Mutating an antibody Fv against ThiS

The target is the bacterial sulfur carrier protein ThiS: MRVRYGQQEYEFAERMSVRKLLERLGVLPETVVVVRNEEIVTEDEMLDINDEVELIRVVSGGRAGV

The starting Fv, with heavy and light chains each numbered sequentially: VH: QVQLQESGPGLVKPSETLSLTCTVSGGSIRHFLYSNGWIRQPPGKGLEWIGSIPYLVPPEYNPSLKSRVTISVDTSKNQFSLKMNSMTAADTAVYYCARAKLLLEGNELFIHDPYILYWGQGTLVTVSS VL: QSALTQPPSVSGAPGQRVAISCTGSSANIGAGYDVHWYQQLPRTAPKLLIYGNDQRPSGVPDRFSGSQSGTSASLVITGLQPEDEADYFCQSFDSSSNQRVFGTGTKVTVL

The predicted pose of the binder on its target:
């Protein structure tokens, strides 16, 4: 699977859960939304070798003030 | 076209619990760019945000109401709900369900800047014995 | 009191310009949170008019414009029309109370 998080890109040659991916990247689940092939997926859902995955950072501050 | 419809009782007795449901049609409740929420308006008065639940992010509530409000999602029915305990006459208002669009800039999703794109028709809830 | 204060009413003749202020603080508008505007026609639900300080959604006439400066925002209606007679609410996020807040509301009267 190909994973994008901001400017960082990762490749994994194995099937894993969203939870496992976040653990490997050191990313707290509450800080991101995970998008698989343009669909939202939850921590318990599986990611396959050919998936395109994007992690979107959740921001609580204002646009100009962050 | 996304449409929102409130359902629930129009009359609630003092101290009882209000339960309202919002049914979403024309779009999935599971969309990550949208937050689902509730707003109320006492007759002849302004708008008050009650709370909202972004997809996959914990719910947020108006601090003055937080102790007695719960917002929940039923994805199998494409619905979200409001439960408000200990109703008083001061809670008489039109209740709107709403879907707000979150701002996505690059890889950042801003959860405090959503704008309410879809409003339900509103349902009047009267608190009276 | 609301964290966002608006004048209770403004009025103008058809074709005139009216402006509605939304006065906030360093904890909301001044902290960089966007201002959104909603129009509420009599006995109807509110409808989005302006988002992200100055963006018009599809279907909103260009005689409506928004701006933000410092801790305040403004909605301007040029070429005032009879159908613009409504209540107008600003909305932002207030970090000091950690909540989404609506302005106090402004009734626009067309003379």
């Amino acid at each position: 699977m190909r994973v994008r998080y901001g400017q960082q890109e990762y490749e994994f040659a194995e099937r894993m859960s969203v939870r496992k991916l976040l653990e490997r990247l050191g990313v707290l689940p509450e800080t991101v939304v995970v998008v698989r092939n343009e669909e939202i997926v939850t921590e318990d859902e599986m990611l396959d070798i050919n998936d395109e995955v994007e992690l979107i950072r959740v921001v609580s501050g204002g646009r100009a003030g962050v | 076209q996304v449409q929102l419809q409130e359902s629930g009782p129009g009359l609630v007795k003092p101290s009882e619990t209000l339960s309202l449901t919002c049914t979403v049609s024309g779009g999935s409740i599971r969309h990550f760019l949208y937050s689902n929420g509730w707003i109320r308006q006492p007759p002849g008065k302004g708008l008050e945000w009650i709370g909202s639940i972004p997809y996959l992010v914990p719910p947020e509530y108006n601090p003055s109401l937080k102790s007695r409000v719960t917002i929940s999602v039923d994805t199998s029915k494409n619905q979200f709900s409001l439960k408000m305990n200990s109703m008083t006459a001061a809670d008489t208002a039109v209740y709107y369900c709403a879907r707000a669009k979150l701002l996505l800039e690059g890889n950042e999703l801003f959860i405090h800047d959503p704008y309410i794109l879809y409003w339900g028709q509103g349902t009047l809830v009267t608190v009276s014995s | 009191q609301s964290a966002l204060t608006q004048p209770p009413s403004v009025s103008g003749a058809p074709g005139q310009r009216v402006a509605i202020s939304c006065t906030g603080s360093s904890a909301n508008i001044g902290a960089g949170y966007d201002v959104h505007w909603y129009q509420q026609l009599p006995r109807t639900a509110p409808k989005l008019l302006i988002y992200g300080n100055d963006q018009r959604p599809s279907g909103v006439p260009d005689r409506f414009s928004g701006s933000q400066s410092g801790t305040s925002a403004s909605l301007v209606i040029t070429g005032l029309q009879p159908e613009d007679e409504a209540d107008y609410f600003c909305q932002s996020f207030d970090s000091s109370s950690n909540q989404r807040v609506f302005g106090t509301g402004t009734k626009v009267t067309v003379l």

All structures here are computed, and every effect on binding is a prediction from the modelled interface, not a measurement.

Step 1 makes three mutations in CDR-H3 of the starting design: heavy Leu104Tyr, Ile111Pro and Asp113His. Predicted binding is improved, and this design becomes the reference. Heavy Tyr104 packs against target Ile56, as the leucine did. Heavy Ile111 lay against target Val58 and Ser60 and made a backbone hydrogen bond with Val59; proline, which has no amide hydrogen to donate, keeps only the Val58 contact. Heavy Asp113 just grazed target Gly62 and Arg63, whereas the histidine rests on Gly62 and hydrogen-bonds to the Gly61 backbone.

Elsewhere, heavy Ser28 and Arg30 in CDR-H1 engage target Glu39, and Arg30 forms a backbone hydrogen bond with target Ile40, while heavy Asn107 lets go of target Gly6 and Arg57. The new contacts plausibly outweigh the lost ones, but no single mutation can be credited.

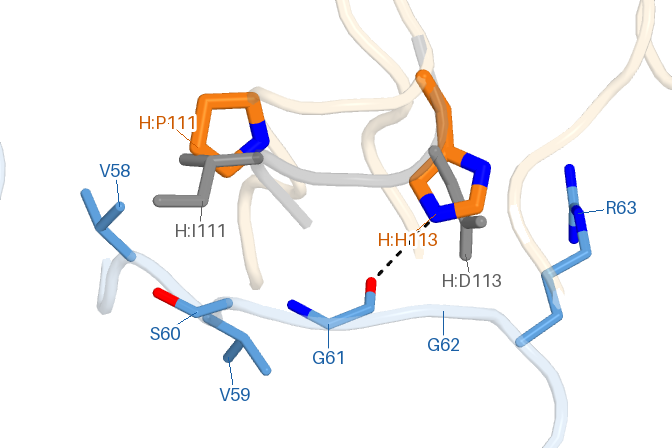
Heavy Ile111Pro and Asp113His beside target Val58 to Arg63, with old side chains in gray, new ones in orange and target residues in blue. Each close-up shows one of several predicted models, with close polar atoms joined by dashes; only those that persist from model to model count as bonds in the text.

Step 2 is heavy Tyr104Thr, and it ranks far lower than the reference. The tyrosine covered target Ile56, a hydrophobic strand residue, but threonine makes no lasting contact with the target. Heavy Ser28 and Arg30 also lose their new hold on target Glu39 and Ile40. Since both leucine and tyrosine reach Ile56, threonine is probably too short for this position. Tyr104 stays.

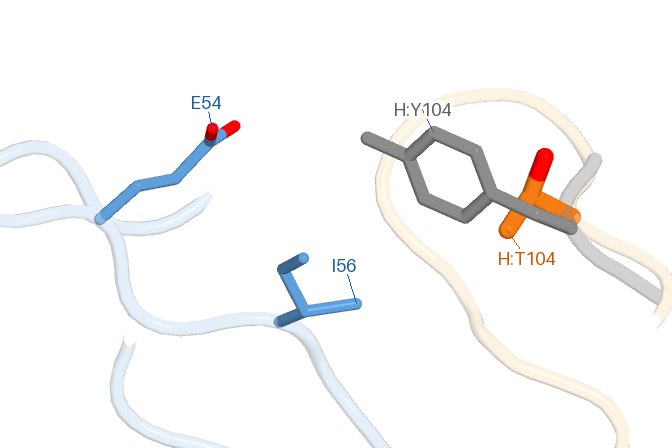
Heavy Tyr104Thr, with target Glu54 and Ile56.

Step 3, light Tyr33Ser in CDR-L1, is predicted to weaken binding. The tyrosine lay on target Gly61 and Gly62, and serine has no steady partner. Heavy His113 loses its hydrogen bond to the Gly61 backbone, and heavy Leu109 comes off target Val33 and Ile56. Glycines leave the backbone exposed, so a broad ring likely gives this loop a surface to settle on that serine cannot supply. The reference keeps its tyrosine.

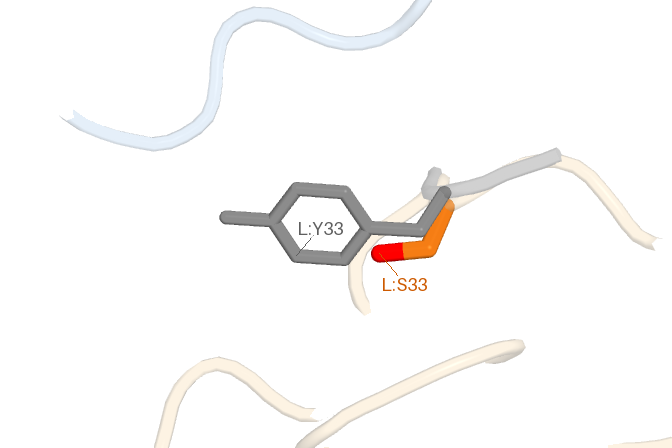
Light Tyr33Ser, with the old binder laid onto the new pose and no target residue near enough to draw.

Step 4 introduces heavy Pro54Leu in CDR-H2. It ranks higher and becomes the reference. The proline had no steady target contact, while leucine reaches target Ile40, a hydrophobic loop residue already met by heavy Phe32, Tyr55 and Leu56 in the starting design. Covering more of Ile40 is a plausible source of the gain, though the interface also adjusts elsewhere. Heavy Tyr104 gains a hydrogen bond to target Glu54, and heavy Asn107 one to the target Gly6 backbone. On the other side of the balance, heavy His113 loses its bond to target Gly61, and heavy Arg30 comes close to the like charge of target Arg36.

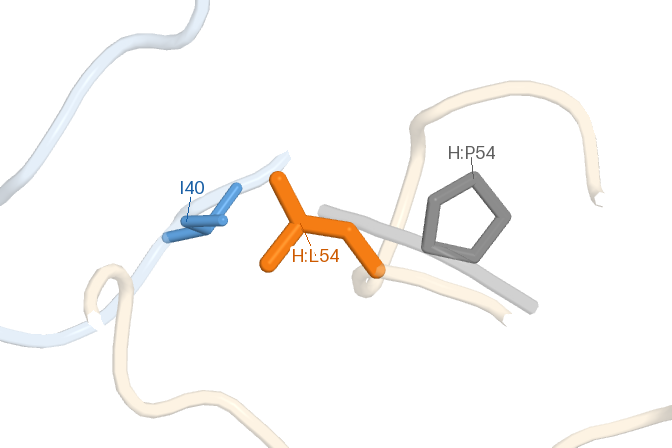
Heavy Pro54Leu, with target Ile40.

Step 5 combines heavy Ser28His, Tyr104His and Leu109Trp. Predicted binding is reduced, and none is kept. Heavy His28 preserves the serine's hydrogen bond to target Glu39 and adds packing there. Heavy His104 still bonds to target Glu54 but no longer covers Ile56. Heavy Leu109 sat against target Ile56 and Val58 and paired its backbone with Arg57 and Val59; tryptophan contacts Val33 and Ile56 but loses that pairing, and the pose shifts. The bulky indole may push CDR-H3 off the target's backbone, although the bare patch left by His104 could matter too.

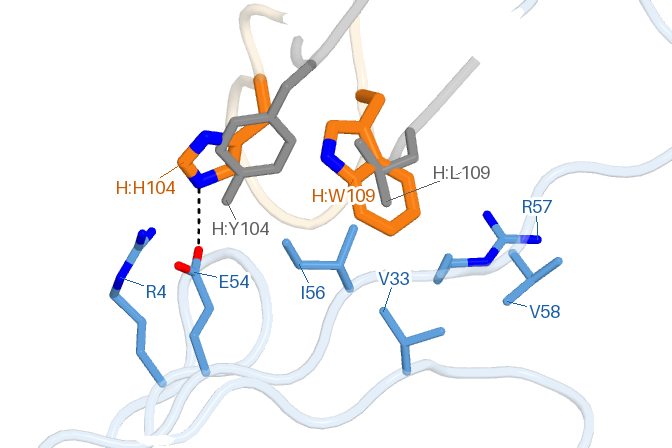
Heavy Leu109Trp and Tyr104His, with target residues including Val33, Glu54, Ile56, Arg57 and Val58.

Step 6 brings heavy Arg30His, heavy Glu108Asp and light Tyr33Leu. The design ranks far lower and is dropped. The complex has no reliable predicted arrangement, so only the old contacts can be read. Heavy Arg30 formed a salt bridge with target Glu45 and held Glu39 and Ile40. Heavy Glu108 formed a salt bridge with target Arg57 and leaned on Val59. Light Tyr33 covered target Gly62 and bonded to its backbone. Each replacement has less reach, and disturbing these separate anchors together may leave too little to fix the pose.

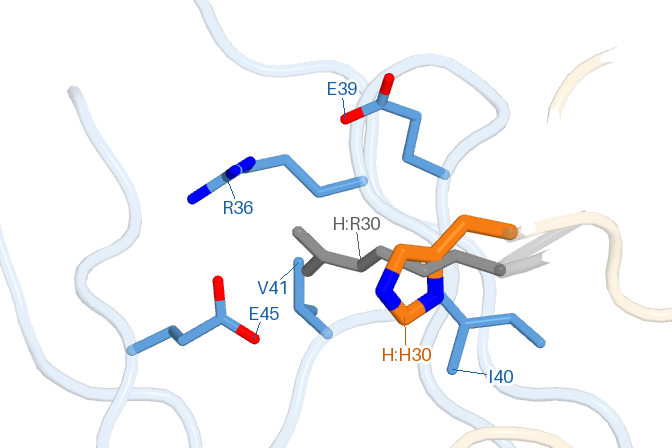
Heavy Arg30His, with target Arg36, Glu39, Ile40, Val41 and Glu45.

Step 7 is heavy Phe110Tyr in CDR-H3, which leaves predicted binding essentially unchanged. Either ring sits against target Val59 and Arg63, and the added hydroxyl finds no hydrogen-bond partner on the target. The shared aromatic surface seems to be what counts. The reference retains Phe110.

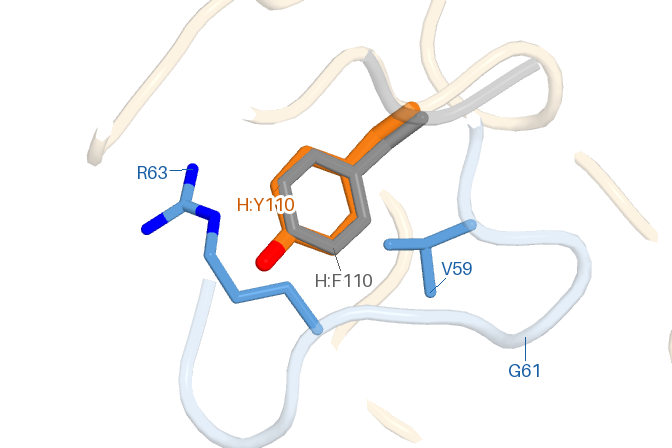
Heavy Phe110Tyr, with target Val59, Gly61 and Arg63.

Step 8, light Ser97Leu in CDR-L3, ranks about level with the reference. Neither residue makes a steady target contact, so the extra hydrophobic bulk apparently has nothing to cover. Small rearrangements, such as heavy Val57 meeting target Val58 and light Tyr33 losing its bond to target Gly62, bring no net benefit. The mutation is not carried forward.

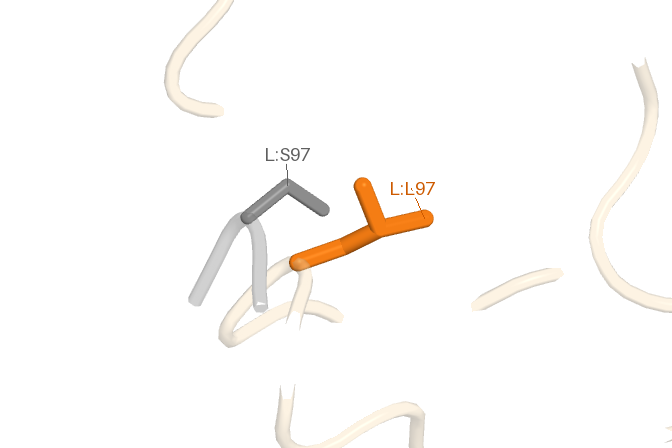
Light Ser97Leu, with no target residue close enough to show.

Step 9 makes heavy Arg30His, Tyr55Thr and Glu105Gln. Together they are predicted to weaken binding greatly, and the reference stands. Heavy His30 keeps only the backbone-to-backbone bond with target Ile40, giving up the arginine's other contacts, including the Glu45 salt bridge. Heavy Thr55 still touches target Ile40, as the tyrosine did. Neutral heavy Gln105 merely brushes target Arg63, where glutamate made a salt bridge, although light Asp34 now pairs with that arginine. Lost charge pairing is a likely cause, but this step cannot divide the cost among the mutations.

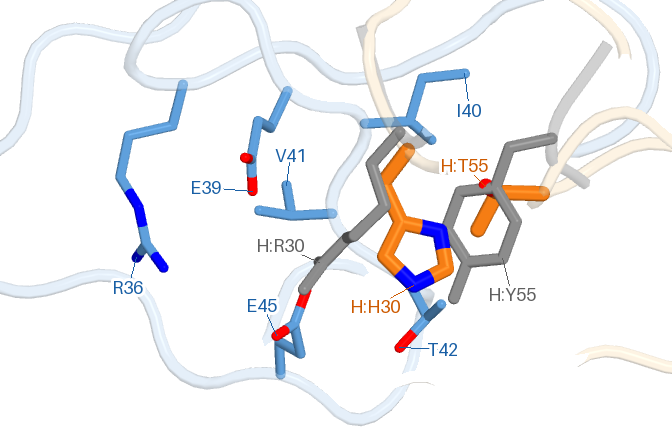
Heavy Arg30His and Tyr55Thr, with target Arg36, Glu39 to Thr42, and Glu45.

Step 10 is heavy Arg30Asn alone, and predicted binding is sharply reduced. Asparagine retains the packing on target Glu39 and the backbone-to-backbone bond with Ile40. It loses the salt bridge to target Glu45 and the side-chain hydrogen bond to the Ile40 backbone. Relief from the nearby positive charge of target Arg36 does not compensate. This points to the long, charged arginine side chain as a major anchor, and it could account for much of the loss in steps 6 and 9. Arg30 stays.

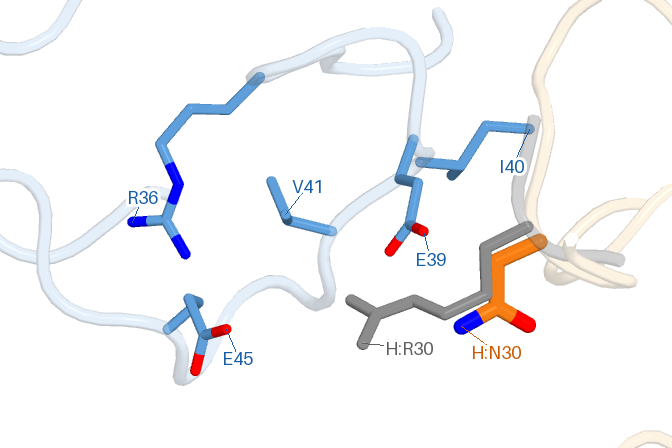
Heavy Arg30Asn, with target Arg36, Glu39, Ile40, Val41 and Glu45.

Step 11 swaps isomers in CDR-H3 with heavy Leu103Ile. The ranking hardly moves. Leucine rested on Val66, the last residue of the target sequence, and isoleucine only skims it, while heavy Asn107 regains a backbone bond with target Arg57. A contact with the chain end may be worth little, or the small changes may cancel. Leu103 remains in the reference.

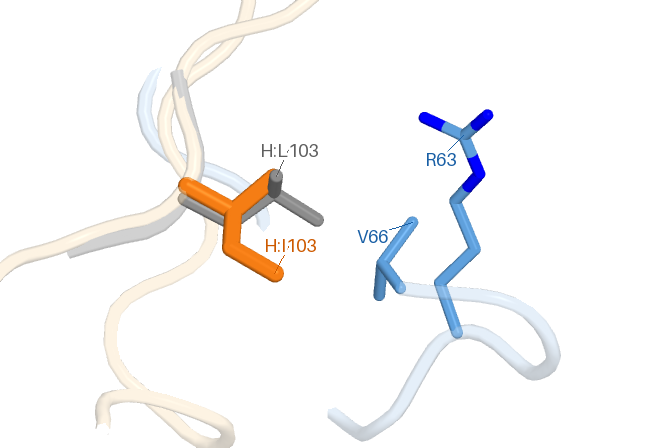
Heavy Leu103Ile, with target Arg63 and Val66.

Step 12 combines heavy Arg30Tyr, His31Lys and Glu108Asp. It ranks much lower and is set aside. Once again the antibody has no dependable placement on the target. The mutations remove the arginine that paired with target Glu45, replace the histidine that lay against target Glu38, and shorten the acid that reached target Arg57. Both designs with heavy Asp108 lose their pose, which hints that glutamate's length matters. Both also lack heavy Arg30, however, so the aspartate's own effect is unknown.

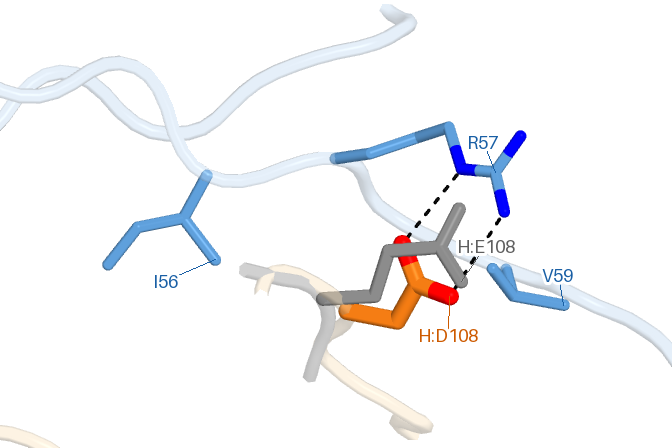
Heavy Glu108Asp, with target Ile56, Arg57 and Val59.

Step 13 makes heavy Ser28Arg, Asn107Asp and Leu109Thr. A large drop in predicted binding follows, so the reference is retained. Heavy Arg28 turns the hydrogen bond with target Glu39 into a salt bridge. Heavy Asp107 trades the bond to the target Gly6 backbone for packing on Tyr5 and Gly6, plus a salt bridge and backbone bond with Arg57, but heavy Glu108 loses its own bridge to that arginine. Heavy Thr109 holds target Arg57 and Val58 while giving up Ile56 and the backbone bond with Val59. The pose shifts, and heavy Phe110 leaves target Val59. New charge pairs apparently do not make up for a displaced CDR-H3, though which mutation displaces it is unresolved.

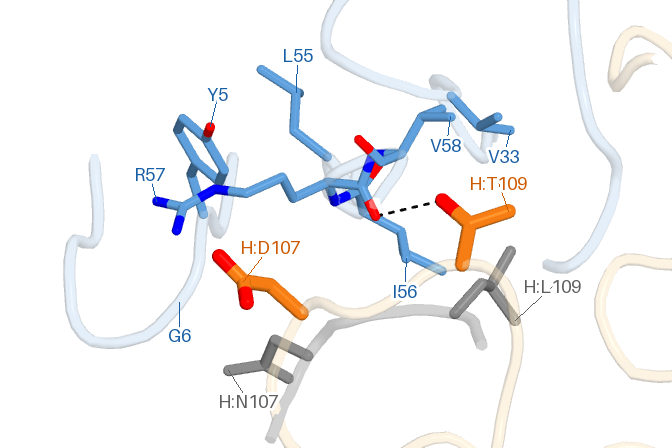
Heavy Asn107Asp and Leu109Thr, with target Tyr5, Gly6, Val33 and Leu55 to Val58.

Step 14, light Gly32Ala in CDR-L1, makes no appreciable difference to predicted binding. The glycine only brushed the target's tail from Arg63 to Val66, and alanine has no steady contact. There seems to be little here for a methyl group to gain or spoil. The reference keeps Gly32.

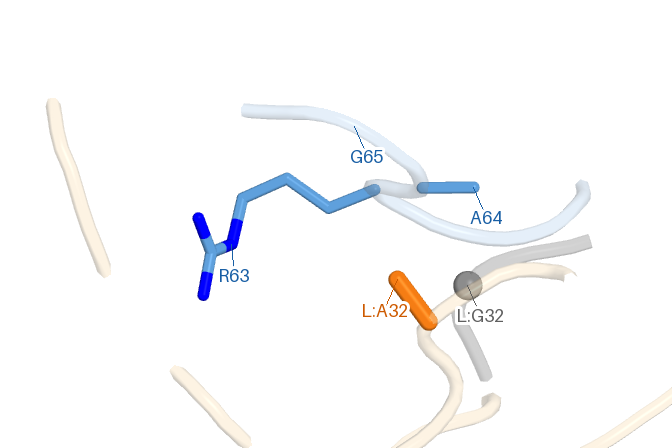
Light Gly32Ala, with target Arg63, Ala64 and Gly65.

Step 15 is heavy Pro58Ile in CDR-H2. It is predicted to strengthen binding and becomes the reference. Neither residue has a steady target contact, so the effect appears indirect. Nearby heavy Tyr55 now reaches target Val33 and Val58, and heavy Leu103 returns to target Arg63. Heavy Arg30 is no longer close to target Arg36, while heavy Leu54 leaves target Ile40 and heavy Tyr104 loses its bond to target Glu54. Removing the proline's constraint may let the loop seat Tyr55 better, but the contacts do not establish this.

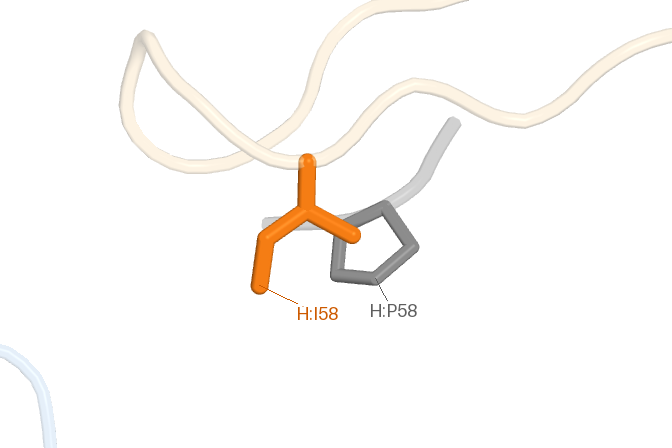
Heavy Pro58Ile, with no target residue within drawing range.

The step 15 design is the best overall and ranks far higher than the start, with a confidently predicted interface. It carries heavy Pro54Leu, Pro58Ile, Leu104Tyr, Ile111Pro and Asp113His, and its light chain is unchanged.

Its sequence is: VH: QVQLQESGPGLVKPSETLSLTCTVSGGSIRHFLYSNGWIRQPPGKGLEWIGSILYLVIPEYNPSLKSRVTISVDTSKNQFSLKMNSMTAADTAVYYCARAKLLYEGNELFPHHPYILYWGQGTLVTVSS VL: QSALTQPPSVSGAPGQRVAISCTGSSANIGAGYDVHWYQQLPRTAPKLLIYGNDQRPSGVPDRFSGSQSGTSASLVITGLQPEDEADYFCQSFDSSSNQRVFGTGTKVTVL

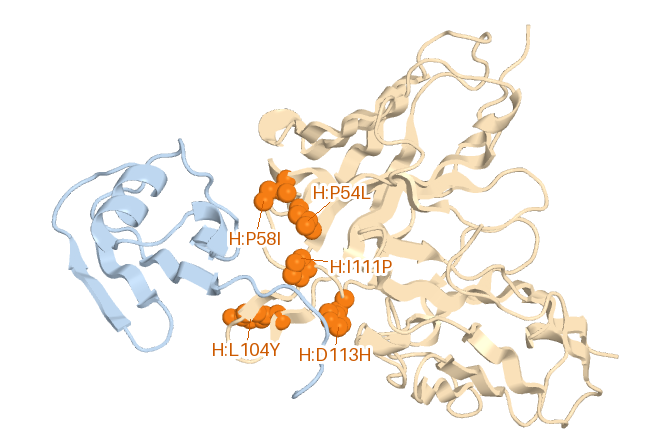
The final complex, with the target in pale blue, the binder in pale orange and side chains that differ from the start as orange spheres.

The predictions favor a binder that covers the hydrophobic surface of target Val33, Val35, Ile40, Ile56 and Val58 with sizeable nonpolar or aromatic side chains, here heavy Phe32, Tyr55, Leu56, Tyr104, Leu109 and Pro111. Heavy 104 appears to need enough reach to cover Ile56, and leucine at heavy 109 goes with intact backbone pairing to target Arg57 and Val59. Along the target's tail, heavy 110 accepts phenylalanine or tyrosine against Val59, and tyrosine at light 33 is preferred to serine over Gly61 and Gly62, which heavy His113 also meets.

Around that surface, the predictions favor matched charges. The clearest case is heavy Arg30, which reaches target Glu45 and the Ile40 backbone. Heavy Glu108 pairs with target Arg57, and heavy Glu105 and light Asp34 with target Arg63, though these acids are never changed alone. Leucine and isoleucine are favored over the prolines at heavy 54 and 58, even without lasting contacts of their own, while the changes tried at heavy 103, light 32 and light 97 offer nothing. What the predictions advise against is replacing heavy Arg30, shrinking heavy Tyr104 or light Tyr33 to small polar residues, and adding new contacts at the cost of CDR-H3's hold on the target backbone.